The target is a lipocalin/cytosolic fatty-acid binding domain-containing protein from Obtectomera.

Target sequence: MAYLGKQYKYVRSENFEEFVNSCGLSEEQAKGYINFKPCQKLMKDGDRYVYTTTSDQWNRELVFKSGVEFDERIGDFDSKTVITVDGNVMTQVQKFDDGKVITFKREFNGNDLVVTITNSSWDGVAKRFYKV

Starting nanobody binder, numbered sequentially along the chain: QVQLVESGGGLVQTGDSLRLSCAASGRTSSIYVMGWFRQAPGKERELVAAIDIRTKSLYYADFAKGRFTISRDNAKNMLYLRMSSLKPEDTAVYYCAAATKGPPELRPEEFEYWGQGTQVTVSS

Predicted structure:
Amino acid sequence: MAYLGKQYKYVRSENFEEFVNSCGLSEEQAKGYINFKPCQKLMKDGDRYVYTTTSDQWNRELVFKSGVEFDERIGDFDSKTVITVDGNVMTQVQKFDDGKVITFKREFNGNDLVVTITNSSWDGVAKRFYKV
Amino acid sequence: QVQLVESGGGLVQTGDSLRLSCAASGRTSSIYVMGWFRQAPGKERELVAAIDIRTKSLYYADFAKGRFTISRDNAKNMLYLRMSSLKPEDTAVYYCAAATKGPPELRPEEFEYWGQGTQVTVSS
């Protein structure tokens, strides 16, 4: 997997502010998400993955197994989350208590990363673009 | 109500290691993020490290990465910060903090519960 270990830097977004506004967040939380432009890196460690995000304020490391559900809390919302890695595609599905489903589909194509974002309660599609 | 009590601060020399502890008690089931903040004289309170209780994700400020390790003892409701290679600029009051909100916001105003703070002084 040639994309493993590469650090993908934020380039631009399409419809991301509209997506964030669809999520029912407070104004302050929404501003935080809109301004959040971390670098991303995915590593494999045996049967687990290490997903690293890096911003000017902090560095995050998340260890997960592909296809194994775990609990998340995003702002004031609880999610049952599954992250699946299949080839060059990493798909994160967040299922919230109110029935909302948010999906992040990360497609690693060489030096390019495209993240496609949907929300079951919103009829648009957002994209975020990254490169090595 | 959640109570947080820090311990382990003190005066140390450059290059030393120190472990801070935070005992959590009360209604801890609502806690989602626990972390350490620090405040040096004349500066704003800043994140040092945090742990997401459910995902086990670890968060570190740039100055802490590679030198500081956050860990949690689930059975004892204890949060730890092991600090190594301490420098004079690490001198600050260190606070244990807890939040019921999840990331990505780890600013001080997102944390509902705070300890009293423990002084760490690193001499040259």

All structures and binding effects here are computed predictions, not measurements.

## Round 1

If the binder carried R54K and L58I, would its binding get stronger?

Result: Yes, it is predicted to strengthen, and both CDR2 changes are kept. Lys54, like the arginine before it, rests against target Asp71 and forms a salt bridge with target Asp78. Ile58 preserves a backbone hydrogen bond to target Glu61. Elsewhere, binder Lys101 gains a salt bridge to target Asp76, which may help, but neither change can be credited alone.

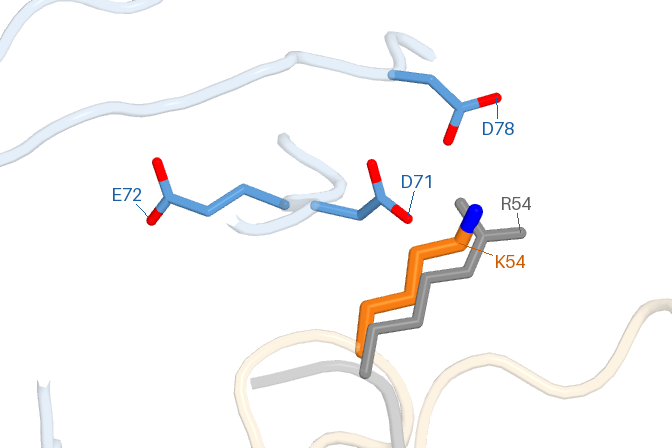
R54K is shown with the old side chain in gray, the new one in orange, and target Asp71, Glu72 and Asp78 in blue. Only one of the repeated predictions is pictured each time, with dashes for its possible hydrogen bonds; only those that persist from model to model count as bonds in the text.

## Round 2

Does K56P affect how the binder binds the target?

Result: It seems to: predicted binding improves, and the change carries forward. Lys56 only grazes target Glu61, whereas Pro56 nestles against target Leu62 and Phe70 and makes a backbone hydrogen bond with target Val63. Proline's nonpolar ring suits this hydrophobic patch, and its rigidity probably helps hold CDR2 against the target's strand.

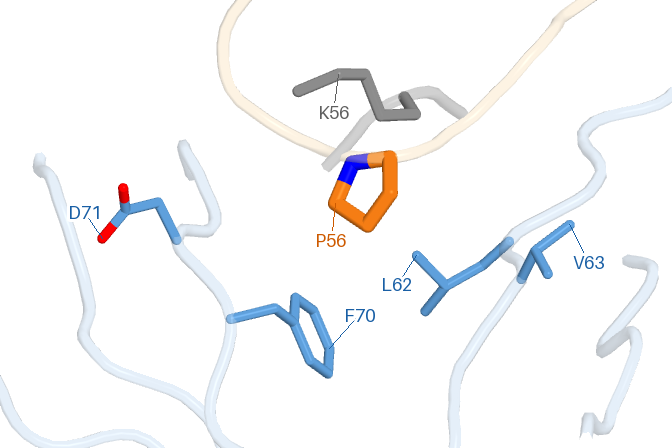
K56P is shown beside target Leu62, Val63, Phe70 and Asp71.

## Round 3

Does T55Y sacrifice binding strength?

Result: Yes, a great deal of predicted strength is lost, so Thr55 stays. This threonine lies against target Glu72 and hydrogen bonds to the backbone of target Arg73. With tyrosine, the binder cannot be placed reliably. A large aromatic ring may simply not fit so close to the target's strand.

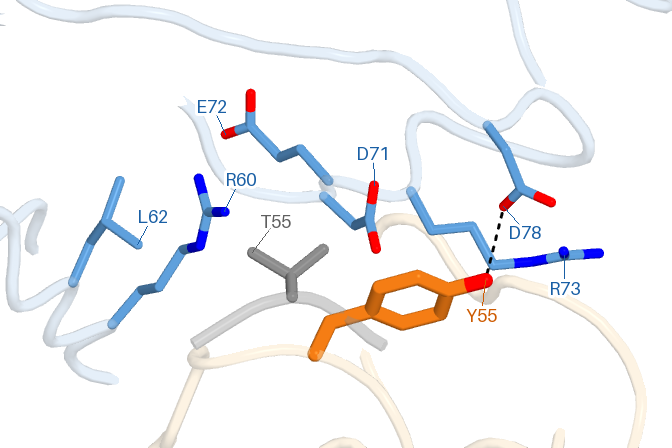
T55Y is shown among target Arg60, Leu62, Glu72 and Arg73.

## Round 4

Would a variant with K54V, Y59N, G102A and P104L outcompete the best design so far?

Result: No, it is predicted to lose by a wide margin and is discarded. No dependable binding arrangement emerges. Valine cannot replace the salt bridge from Lys54 to target Asp78, and asparagine lacks the ring that Tyr59 lays against target Trp58 and Arg60. Either loss could matter, as could reshaping CDR3 at Gly102 and Pro104, which only brush the target beforehand.

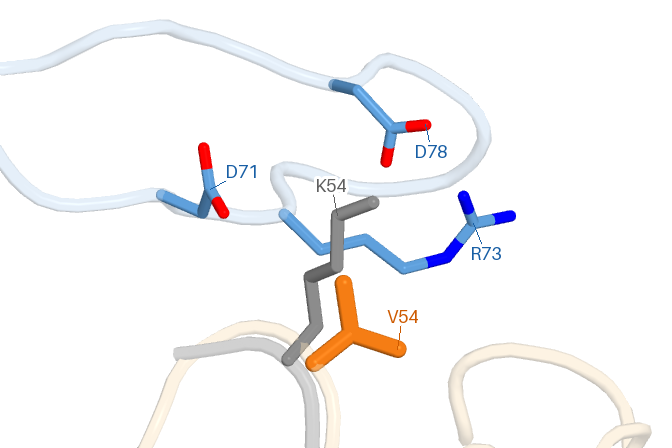
K54V is overlaid on the earlier design's pose, near target Asp71, Arg73 and Asp78.

## Round 5

If the binder carried T55H, would it bind more tightly?

Result: No, modelled binding weakens instead, and threonine is retained. His55 reaches target Phe70 but gives up threonine's contacts with target Glu72 and Arg73. Binder Pro56 also comes away from target Leu62 and Phe70, and binder Ser57 from that same leucine. Together with the tyrosine result, this suggests that a ring at position 55 crowds the loop out of its seat.

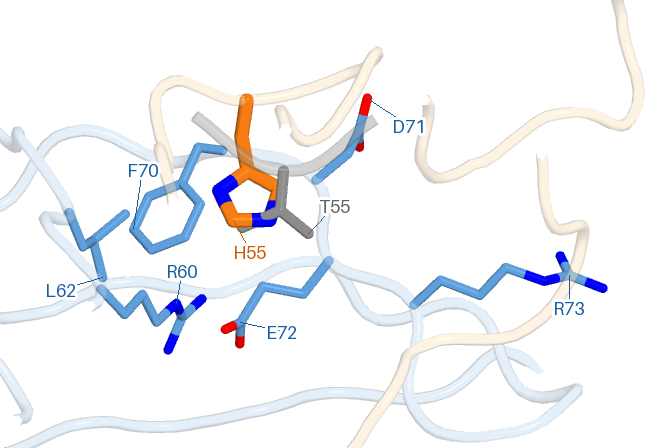
T55H is shown with target Leu62, Phe70, Glu72 and Arg73.

## Round 6

Does E105Q make a difference to binding?

Result: It appears to: computed binding improves, and Gln105 is adopted. Both side chains at this CDR3 position only skim target Gln57 and Trp58, so direct contacts do not explain the gain. Elsewhere, binder Tyr32 gains a hydrogen bond to the backbone of target Gly75, and binder Pro103 meets target Gln29. Removing a negative charge may help the loop settle on a surface that includes the target's acidic Glu28 and Asp76.

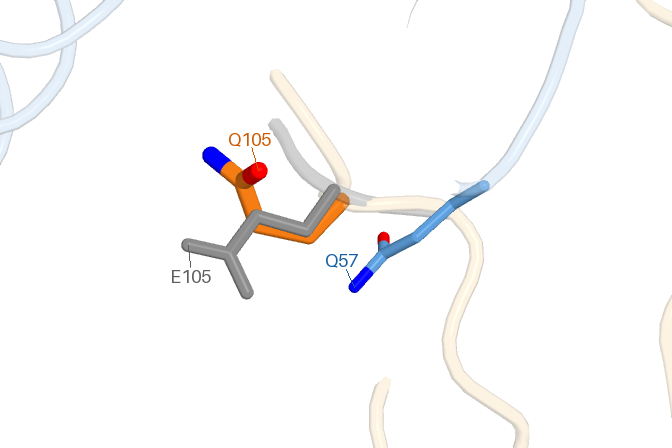
E105Q is shown next to target Gln57.

## Round 7

Do T55S, S57A, I58L and G102D together cost binding strength?

Result: Yes, predicted strength drops, and the set is left behind. Ser55 loses threonine's hold on target Glu72 and Arg73, while Ala57 keeps contact with target Arg60 but not Leu62. Leu58 retains the backbone bond to target Glu61, and Asp102 comes to rest on target Gly75. Looser CDR2 packing is a plausible cause, though the four effects cannot be separated.

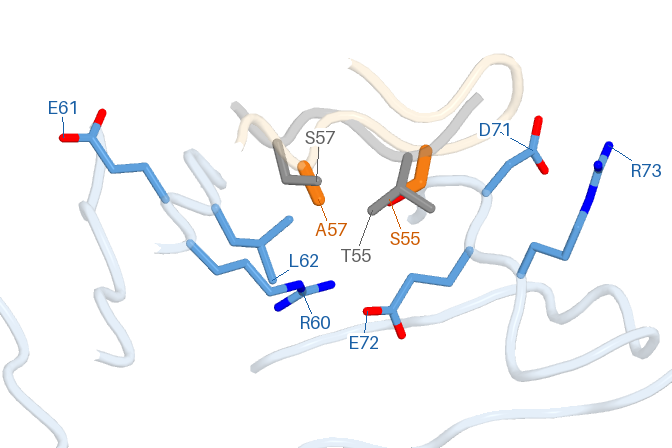
T55S and S57A are shown with target Arg60, Leu62, Glu72 and Arg73.

## Round 8

Would the K54R variant beat the best design so far in competition for the target?

Result: No, it is expected to lose, so Lys54 remains. The lysine forms a salt bridge with target Asp78 despite lying against the positive target Arg73. Arg54 loses that bridge and hardly reaches target Asp71, and binder Tyr32 loses its bond to target Gly75. Arginine does form the bridge in the starting design, so its fit probably depends on the surrounding residues.

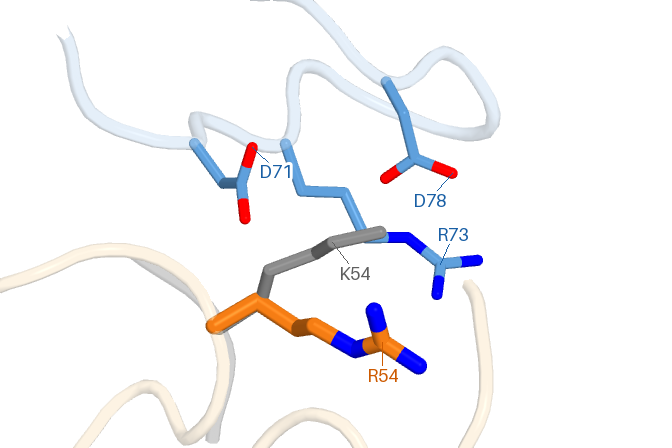
K54R is shown beside target Asp71, Arg73 and Asp78.

## Round 9

If the binder carried K54Y, S57R, G102S and L106S, would binding get stronger?

Result: No, it is predicted to become far weaker, and nothing is kept. The modelled complex is too uncertain to show new contacts. Tyr54 lacks the charge that pairs with target Asp78, and Ser106 lacks the hydrophobic bulk that leucine sets against target Trp58. Arg57 could also repel target Arg60. These are all possible causes, while the role of Ser102 is unclear.

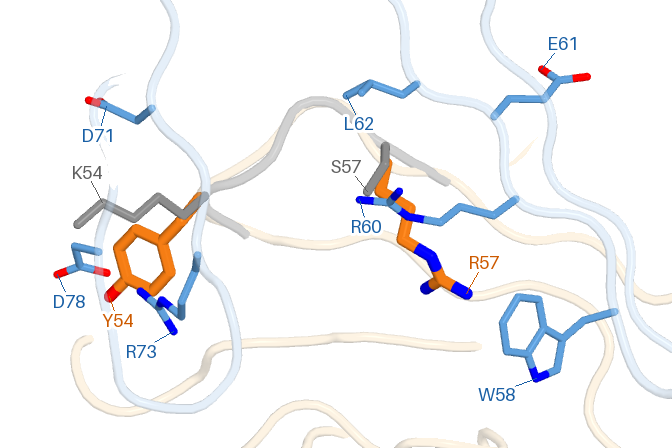
S57R and K54Y are overlaid on the earlier design's pose, near target Arg60, Leu62, Arg73 and Asp78.

## Round 10

Does the pair I58L and A99S affect binding?

Result: It seems to: predicted binding weakens, and both changes are dropped. Leu58 makes the same backbone bond to target Glu61 as isoleucine, and binder position 99 has no lasting target contact either way. Binder Pro103 slips off target Gln29, but the contacts explain little else. Isoleucine's preference for an extended backbone might contribute, as might an indirect effect of Ser99 on CDR3.

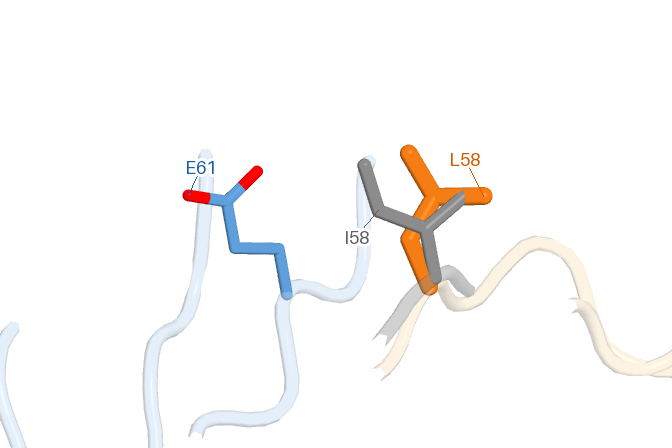
I58L is shown alongside target Glu61.

## Round 11

Does P56K sacrifice binding strength?

Result: Yes, computed strength falls, so Pro56 stays. Lysine finds no stable partner, giving up proline's packing against target Leu62 and Phe70 and its backbone bond with target Val63. Binder Thr55 picks up contact with target Phe70, and binder Ser57 bonds to target Arg60, but these apparently do not compensate. This reversal supports the reading of round 2.

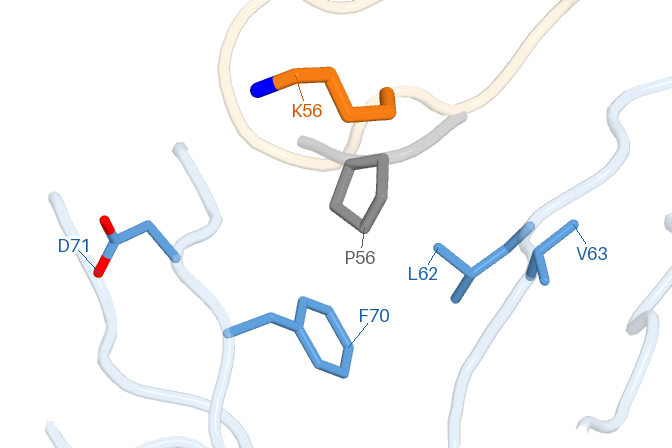
P56K is shown with target Leu62, Val63, Phe70 and Asp71.

## Round 12

Would a variant carrying P56F, S57R, Y59P and G102E outcompete the best design so far?

Result: No, it is predicted to lose heavily and is set aside. The binder docks differently, with Arg57 forming a salt bridge to target Asp78 and Glu102 contacting target Arg73 and Gly75. Phe56 has no consistent partner, and Pro59 lacks tyrosine's contacts with target Trp58 and Arg60. The new interactions seem a poor trade for the original CDR2 fit.

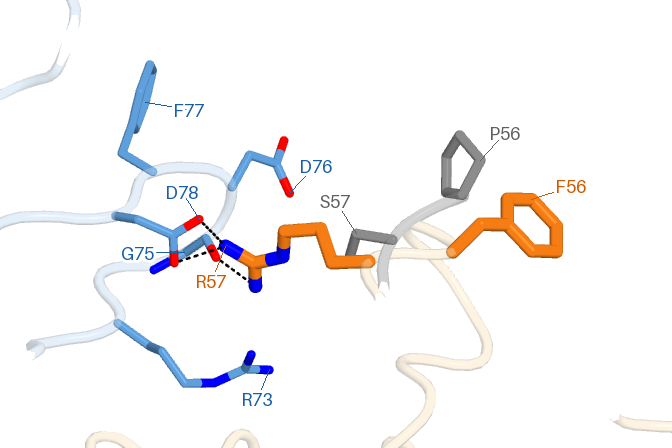
S57R and P56F are shown with the old binder overlaid on the new pose, near target Arg73, Gly75, Asp76 and Asp78.

## Round 13

If the binder had T55S, P56L, S57H and Q105H, would it hold the target more strongly?

Result: No, modelled binding weakens sharply, and none of these is retained. The variant has no trustworthy placement. Three changes alter consecutive CDR2 residues that otherwise fit against target Arg60, Leu62, Phe70 and Glu72. Losing proline's constraint while resizing both neighbors may disrupt this turn, although His105 could also contribute.

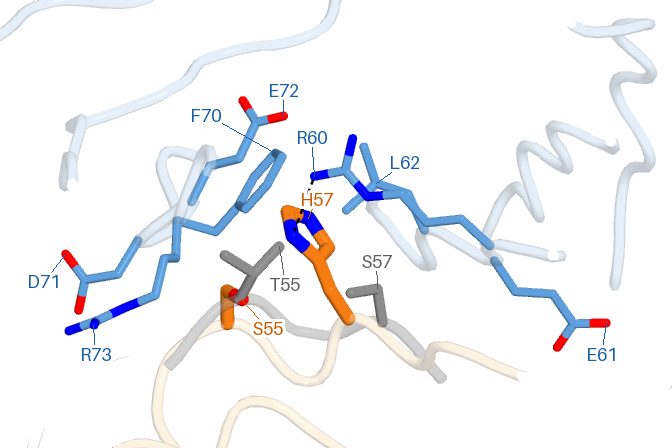
S57H and T55S are shown among target Arg60, Leu62, Phe70 and Glu72.

## Round 14

Do Y32H, D52E, K54R and E109F alter how well the binder binds?

Result: They seem to: predicted binding improves, and all four carry forward. Asp52 has no steady partner, but the longer Glu52 reaches target Arg60 to form a salt bridge. Phe109 lies against target Glu28, which the like-charged Glu109 does not engage. His32 keeps tyrosine's packing against target Arg73 but loses its bond to target Gly75, and Arg54 here maintains the bridge to target Asp78.

Nearby, binder Thr55 shifts to target Phe70 and the backbone of target Asp71, and binder Ser57 hydrogen bonds to target Arg60. Better charge matching plausibly helps, but no single change is isolated.

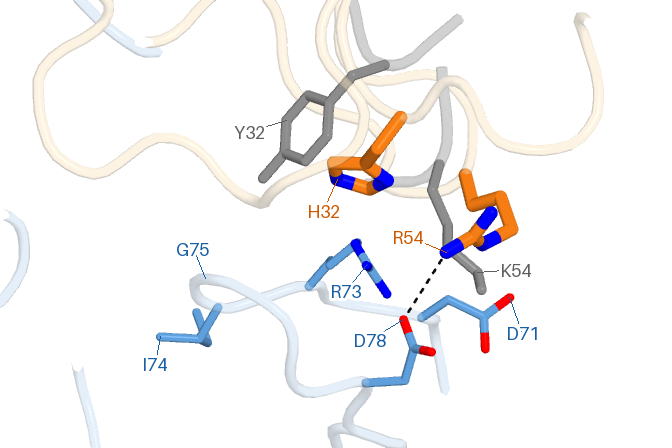
K54R and Y32H are shown with target Asp71, Arg73, Gly75 and Asp78.

## Round 15

Does combining T55S, S57A, K101R and Q105E give up binding strength?

Result: Yes, predicted strength declines, and the combination is not kept. In the best design so far, Gln105 hydrogen bonds with target Gly32 and, through its own backbone, with target Trp58. Glu105 scarcely meets either. Ala57 packs against target Arg60 and Leu62 but has no hydroxyl for hydrogen bonding, and Ser55 trades target Phe70 and Asp71 for Glu72. Arg101 keeps the bridge to target Asp76 without lysine's packing, and binder Phe109 leaves target Glu28. Any of these losses may contribute.

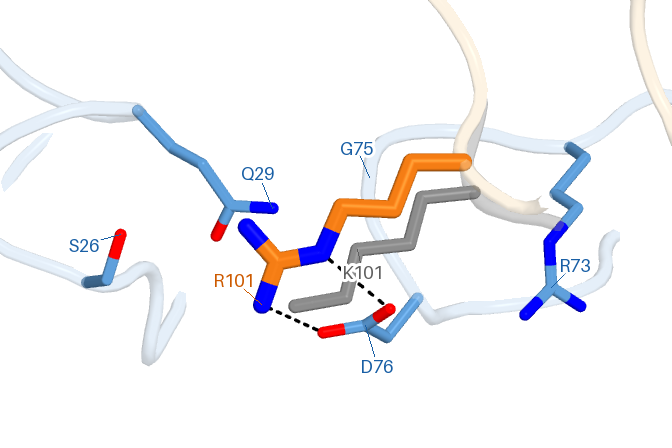
K101R is shown near target Gln29, Arg73, Gly75 and Asp76.

## Round 16

Would a variant with T55E, P56L, G102D and F109A win the target from the best design so far?

Result: No, it is expected to fall far behind and is discarded. With no reliable complex, the explanation rests on the old contacts. Glu55 and Asp102 bring negative charges toward the target's acidic stretch from Asp71 to Asp78, and replacing Gly102 may disturb its backbone bond with target Gly75. Leu56 removes proline's rigidity, while Ala109 removes the ring that meets target Glu28.

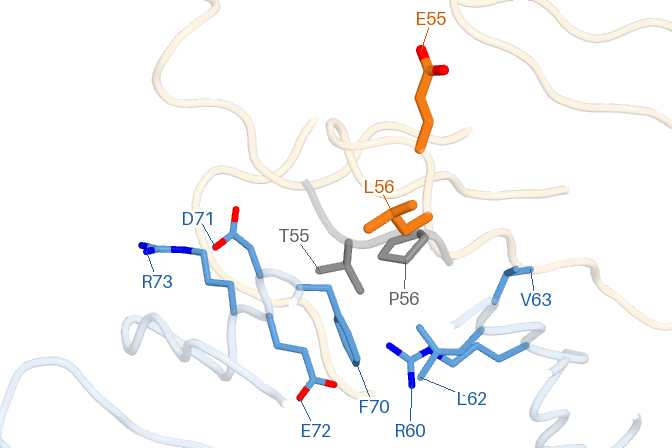
T55E and P56L are overlaid on the earlier design's pose, near target Leu62, Phe70, Asp71 and Glu72.

## Round 17

If the binder carried P56L, S57D, K101N and Q105L, would its binding strengthen?

Result: No, it is predicted to weaken greatly, and the changes are dropped. The binder's position is uncertain, but each change threatens an existing contact. Leu56 and Asp57 alter the turn that meets target Arg60, Leu62 and Phe70. Asn101 cannot form a salt bridge with target Asp76, and the Leu105 side chain cannot hydrogen bond to target Gly32.

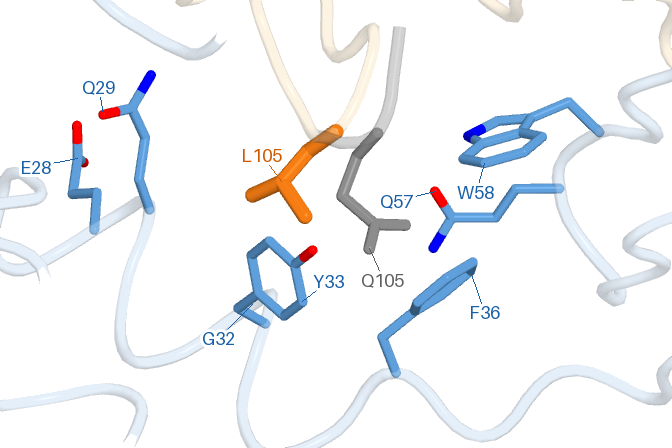
Q105L is shown among target Gly32, Tyr33, Phe36 and Trp58.

## What this target wants from a binder

The best design overall comes from round 14 and is predicted to bind far better than the start. It carries Y32H, D52E, K56P, L58I, E105Q and E109F, with position 54 back to arginine.

Final sequence: QVQLVESGGGLVQTGDSLRLSCAASGRTSSIHVMGWFRQAPGKERELVAAIEIRTPSIYYADFAKGRFTISRDNAKNMLYLRMSSLKPEDTAVYYCAAATKGPPQLRPFEFEYWGQGTQVTVSS

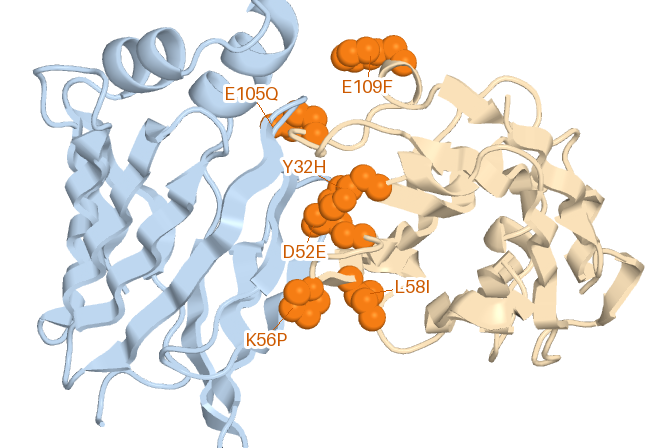
The final complex is shown with the target in pale blue, the binder in pale orange, and side chains that differ from the start as orange spheres.

The predictions favor a CDR2 that pairs closely with the target's strand, with binder Pro56, Ile58 and Tyr60 making backbone bonds to target Val63, Glu61 and Asn59. Single changes support proline over lysine at binder position 56, threonine over aromatic rings at 55, and neutral glutamine over glutamate at 105.

Other preferences rest mainly on modelled contacts and grouped changes. Charges are best matched, with binder Glu52 facing target Arg60, binder Lys101 facing target Asp76, and lysine or arginine at binder position 54, depending on context, facing target Asp78. Target Trp58 is covered by the binder's large Leu47, Tyr59 and Leu106 side chains. The binder also appears well served by a small polar Ser57, a flexible Gly102 and rings at 32 and 109.

The predictions argue against bulk at binder position 55, replacing Pro56 and restoring a negative charge at 105. Less directly, they disfavor enlarging Ser57 or Gly102 and stripping away the side chains that cover target Trp58.